Student: The target is a bacterial cupin, with this sequence: MLPARLIKPLFFATLCTSLLGCTHGPQEVQTEQLLKTSHSWDGTAYETYPGTTPELTVLKITIPANTTLKWHTHPMPNVAYVLSGELMVETRSGHQTRLKPGQVLPELVNIPHRGTSGNSPVELIVFYAGAPGLPLSKPD

The starting minibinder is: QQNQNLSYNERQRQLQEQFQREYRQKMRQKGGGKSPDDDAQDMFFYVQEKMAKEQAKQARRQQQ

All structures and effects on binding discussed here are computed predictions rather than measurements.

What does the binder mutation Q41D do?

Tutor: It is expected to hurt. Q41, on the binder's second helix, rests against target L69 and hydrogen-bonds to the backbone of target K70. With aspartate, the binder has no reliably predicted placement. The shorter, charged side chain may be unable to reproduce that bond, so the starting design remains the current lead.

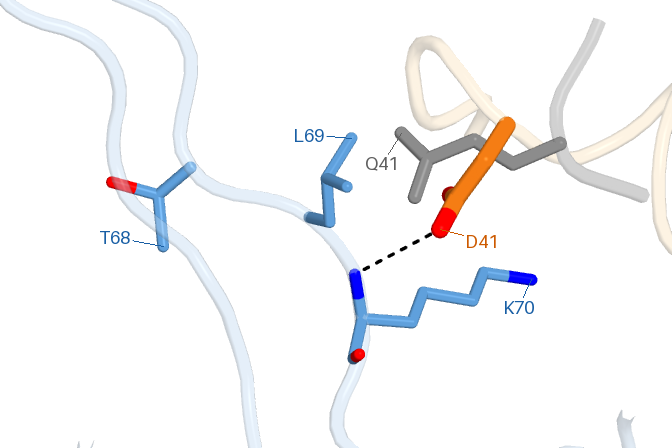
Q41D is shown near target T68, L69 and K70, with the old side chain gray, the new one orange and target residues blue. Here and below, any dashes link polar atoms that lie close in one sampled model; the text follows the consensus of the predictions, so the two can differ.

Student: What about D37V?

Tutor: This one is expected to help, and it becomes the current lead. D37, also on the second helix, only grazes target P64 and T67, whereas valine settles against T67. A small nonpolar side chain plausibly suits threonine's methyl group better than a carboxylate does. Elsewhere, binder Q41 gains contact with target K70 as binder F45 loses it, binder F44 reaches target L136, and binder Q55 hydrogen-bonds to target E55.

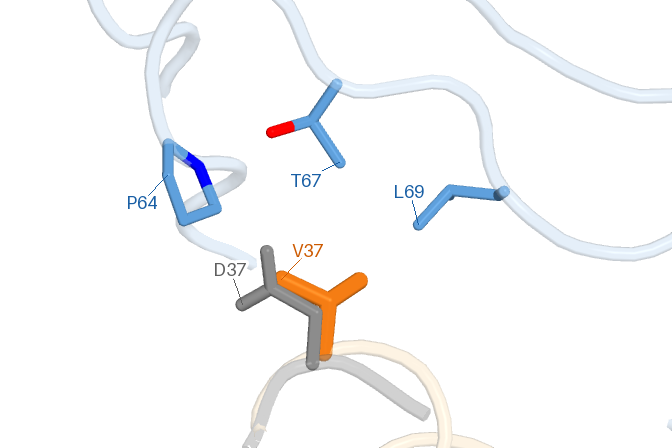
D37V is shown with target P64, T67 and L69.

Student: With V37 carried forward, how does Q41V fare?

Tutor: It is expected to hurt badly. The glutamine lies against target L69 and K70 and bonds to the K70 backbone, but the valine variant cannot be placed with confidence. Valine's side chain is short and cannot hydrogen-bond, which suggests that nonpolar contact alone is insufficient here.

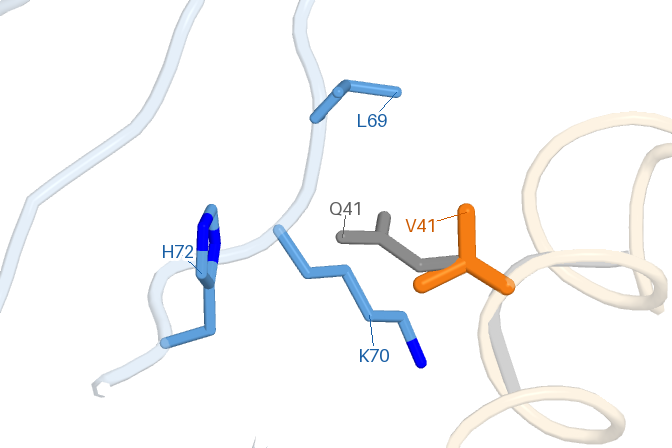
Q41V is overlaid on the earlier design's pose, beside target L69, K70 and H72.

Student: And F45L?

Tutor: Binding is expected to suffer greatly. Binder F45 nestles among target H72, S137, K138 and P139, and with leucine the binding arrangement becomes uncertain. Leucine is hydrophobic too, but probably lacks the broad, flat face needed to span the histidine and that stretch of loop.

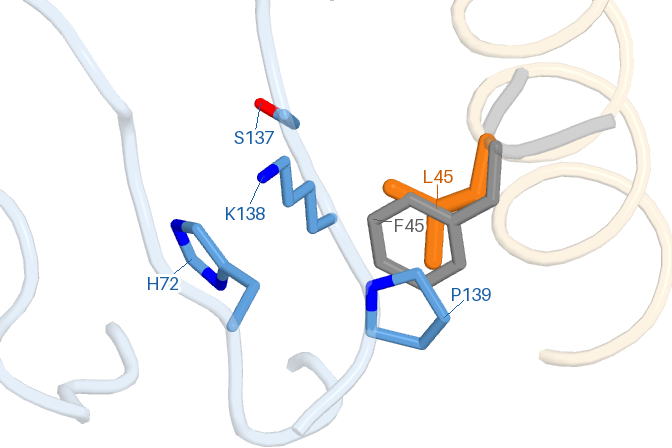
F45L is superimposed on the earlier design's pose, with target H72, S137, K138 and P139.

Student: What happens with D39S?

Tutor: The mutation is expected to hurt. Neither aspartate nor serine at this second-helix position keeps any consistent contact with the target, so the contacts do not explain the result.

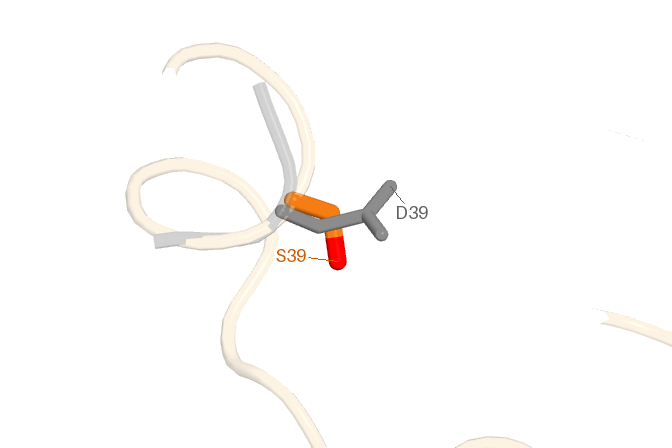
D39S is shown with no target residue close enough to be drawn.

Student: How does Y8W compare with the current lead?

Tutor: It too is expected to hurt. Y8, on the binder's first helix, hydrogen-bonds to E55 on a target strand, while tryptophan only brushes that residue. Binder Q55 also loses its bond to E55, and binder D38 its contact with target K70. Tyrosine's hydroxyl seems well placed for the carboxylate in a way that tryptophan's ring NH is not.

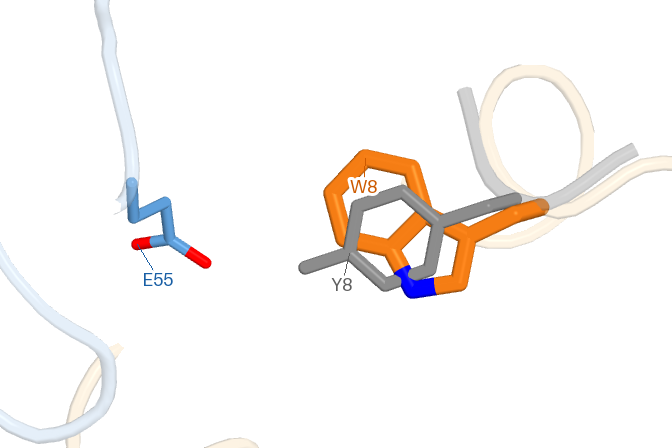
Y8W is shown beside target E55.

Student: What does A52M do?

Tutor: It is expected to hurt severely. A52, on the binder's second helix, sits against the target loop at G133, L134 and P135. With methionine, no dependable pose emerges. The helix likely comes so close to this loop that a long side chain has nowhere to go.

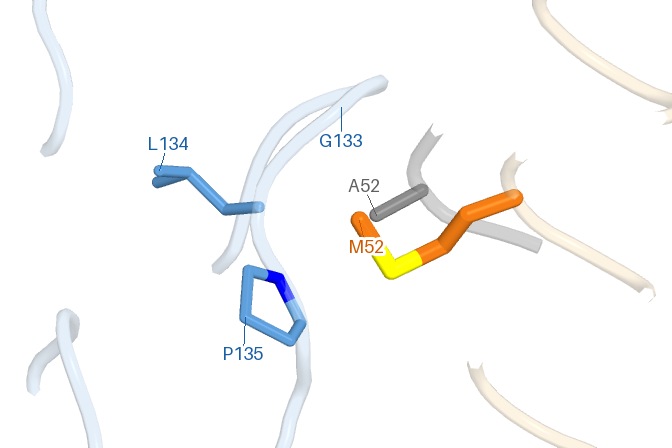
A52M is shown with target G133, L134 and P135.

Student: And A52F, at the same position?

Tutor: Again the expected harm is large. Alanine's snug fit against target G133, L134 and P135 gives way to an uncertain placement. Both a flexible chain and a rigid ring fare poorly, pointing to size as the problem, and the current lead keeps A52.

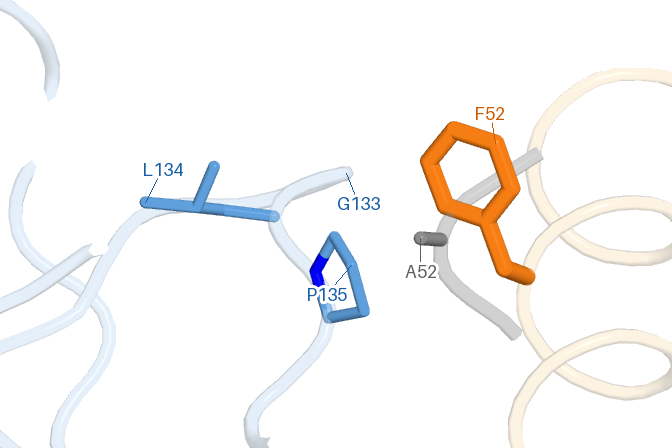
A52F is shown alongside target G133, L134 and P135.

Student: What about E49S?

Tutor: It is expected to make little difference. Glutamate and serine at this second-helix position both just skim target P135, so the longer side chain and its charge appear to contribute little. E49 stays.

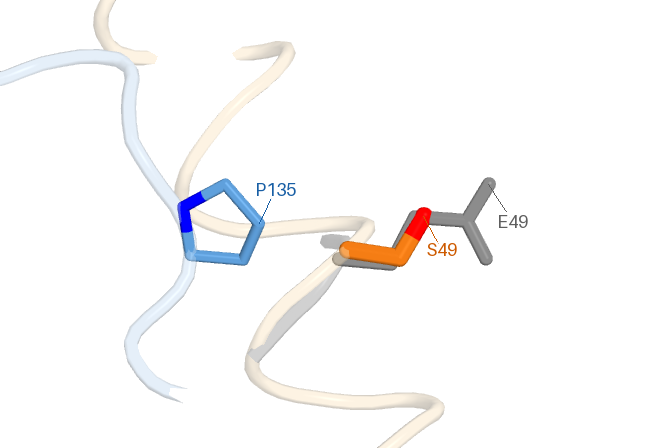
E49S is shown near target P135.

Student: How does A56L do?

Tutor: Predicted binding stays about the same. Binder A56 only grazes target G133, and leucine makes fuller contact with both P132 and G133. However, binder F44 loses touch with target L136. The gain and loss may offset each other, and the mutation is not kept.

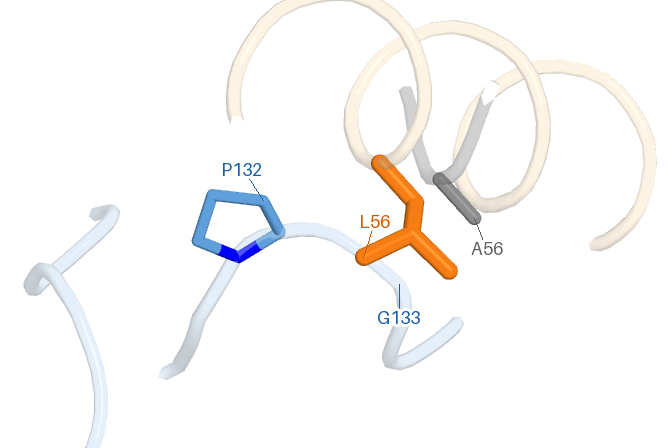
A56L is shown with target P132 and G133.

Student: And A59L?

Tutor: That is expected to help. Binder A59, toward the end of the second helix, has no lasting contact with the target, but leucine reaches target P132. Covering proline's nonpolar ring probably extends the hydrophobic interface. The current lead now carries D37V/A59L.

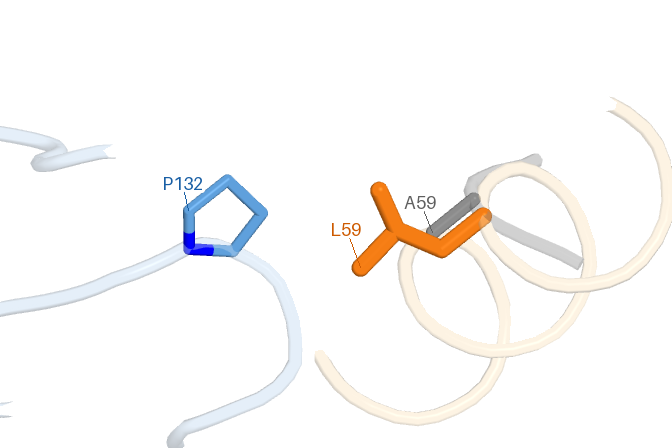
A59L is shown beside target P132.

Student: What does F45W do on that background?

Tutor: It is expected to hurt a great deal. Tryptophan retains phenylalanine's contacts with target H72, S137, K138 and P139, reaches K70, and hydrogen-bonds to S137. Yet other contacts disappear along the helix: binder F44 with target S137, binder Q48 with target P135, and binder Q55 with target P132. The larger ring may shift the helix away from the loop, costing more than it gains locally.

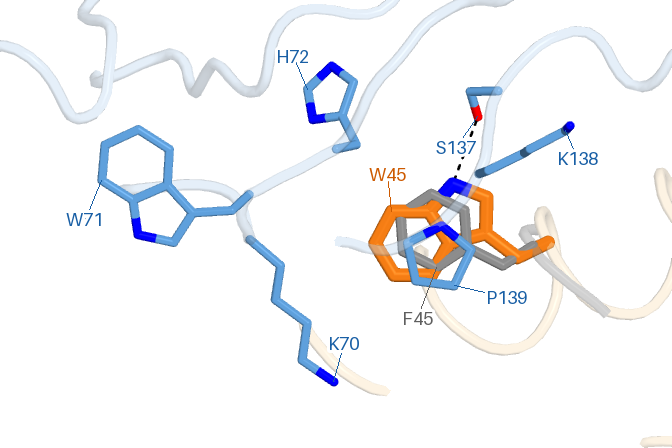
F45W is shown among target K70, W71, H72, S137, K138 and P139.

Student: What comes of Q55N?

Tutor: The change is expected to help. Binder Q55 touches target P132 and hydrogen-bonds to target E55 and the G133 backbone, while asparagine keeps only the P132 contact. In exchange, binder A52 forms a backbone-to-backbone hydrogen bond with target G133, binder Y8 rests against target E55, and binder L59 reaches target T53. The shorter side chain may let the helix seat more closely. N55 joins V37 and L59 in the current lead.

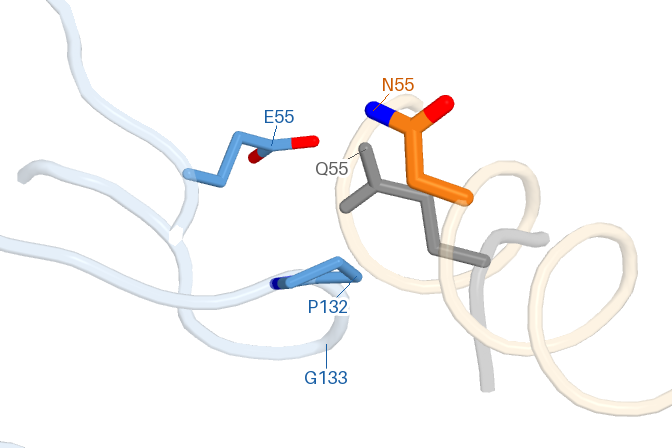
Q55N is shown with target E55, P132 and G133.

Student: How about Q41R?

Tutor: It is expected to hurt sharply. Glutamine fits against target L69 and K70 and bonds to the K70 backbone, whereas arginine leaves the binder's position unresolved. Arginine can donate hydrogen bonds, but it is longer and brings a positive charge near a lysine. Taken with aspartate and valine, this suggests the site needs glutamine's combination of length and neutral polarity.

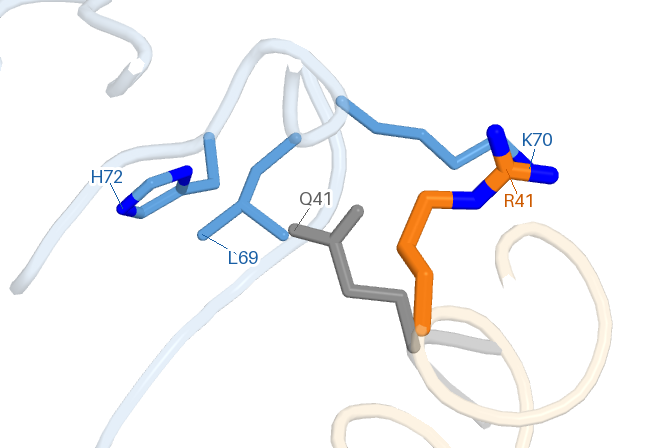
Q41R is laid over the earlier design's pose, near target L69, K70 and H72.

Student: What is the prediction for F45V?

Tutor: Valine is expected to hurt heavily. Where binder F45 touches target H72, S137, K138 and P139, valine reaches only P139, presumably leaving the site underfilled. With leucine and tryptophan also faring badly, phenylalanine appears to have the size and shape that fit.

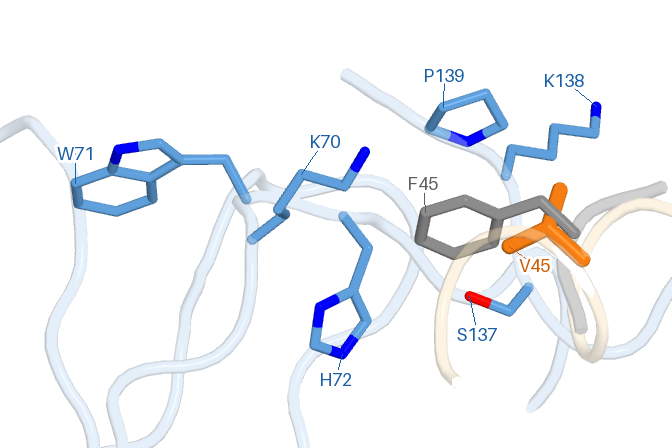
F45V is shown among target K70, W71, H72, S137, K138 and P139.

Student: And F44L?

Tutor: It is expected to hurt. Binder F44, on the second helix, lies against the target's strand residue L59 and loop residue S137, and leucine holds no stable target contact. Binder Y8 also loses its close fit against target E55, binder Q48 against target P135, and binder N55 against target P132. The ring's reach may steady the wider interface.

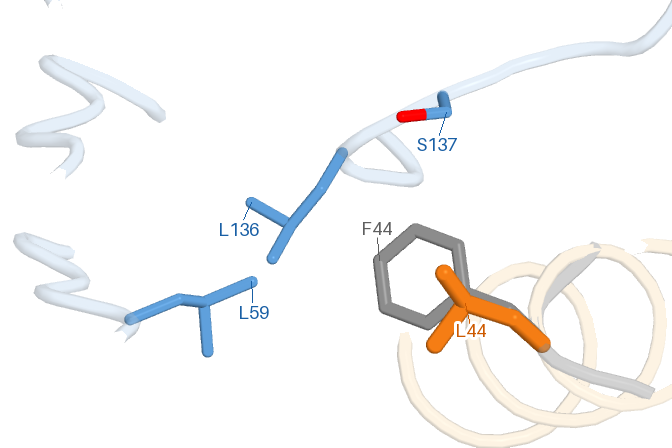
F44L is shown with target L59, L136 and S137.

Student: What does Q63L do?

Tutor: Essentially no change is expected. Q63, at the binder's C-terminal end, only brushes target T53, and leucine makes no persistent contact. A hydrophobic side chain seems to offer nothing this far out, so the current lead is unchanged.

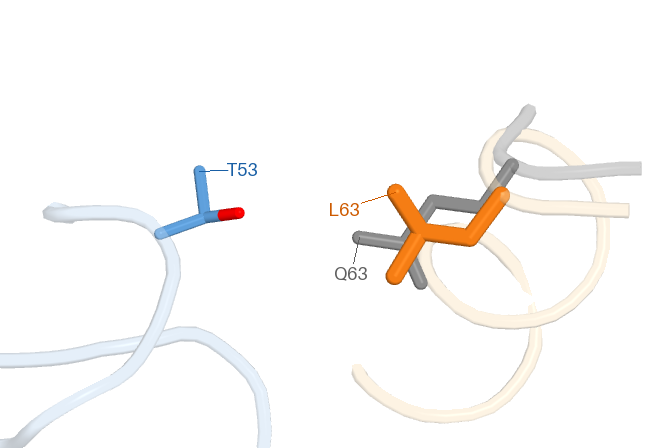
Q63L is shown near target T53.

Student: How does the binder mutation L59F fare?

Tutor: It is expected to hurt. Leucine and phenylalanine both lie against target T53 and P132, so the contacts alone do not explain the difference. The rigid ring may simply fit that surface less comfortably.

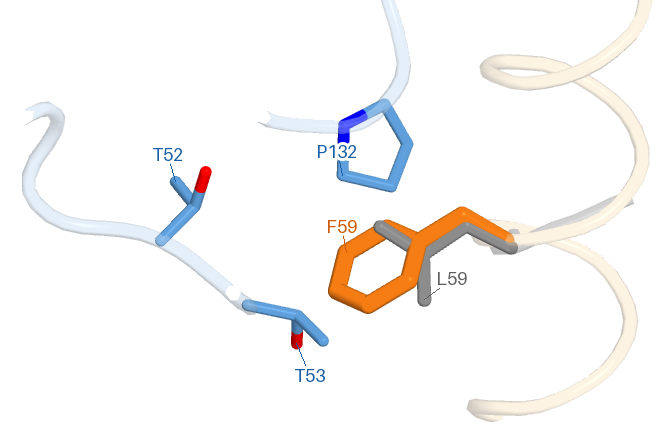
Binder L59F is shown with target T52, T53 and P132.

Student: Which design is best overall?

Tutor: The D37V/Q55N/A59L variant, which is predicted to bind far better than the starting design and has a confidently modelled interface.

Its sequence is: QQNQNLSYNERQRQLQEQFQREYRQKMRQKGGGKSPVDDAQDMFFYVQEKMAKENAKQLRRQQQ

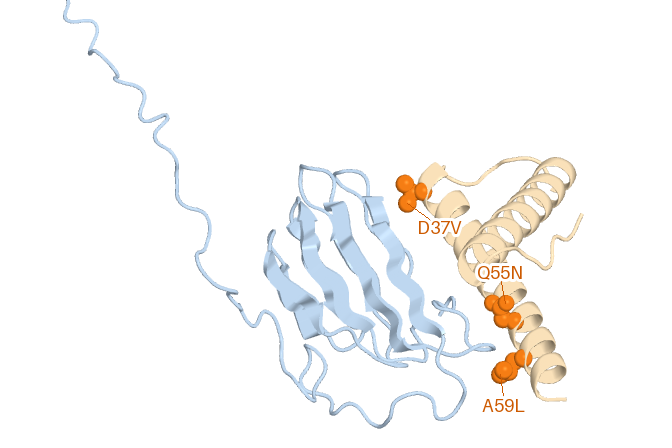
The whole final complex is shown with the target pale blue, the binder pale orange and the side chains that differ from the start as orange spheres.

Student: So what does this target want from a binder?

Tutor: The predictions favor a helix running along the target's loop from P132 to P139 and reaching its T67 to H72 segment. At the center, they favor glutamine at binder position 41 to bond to the target K70 backbone, phenylalanine at 44 against target L59 and S137, and phenylalanine at 45 between target H72 and the loop. Position 52 should stay as small as alanine, and tyrosine at 8 supplies a hydrogen bond to target E55. Binder D42 forms a salt bridge with target K70 and binder Q48 bonds to the target L136 backbone, though no variant tests either.

Toward the edges, the predictions favor modest side chains: valine at binder position 37 against target T67, asparagine at 55 against target P132, and leucine at 59 against target T53 and P132. They argue against bulk at binder position 52, charged or nonpolar replacements at 41, a smaller side chain at 44, resizing 45, tryptophan at 8, phenylalanine at 59 and, for unclear reasons, serine at 39. Extra contacts are best judged by what happens to the rest of the interface, since a local gain can come with a larger predicted loss elsewhere.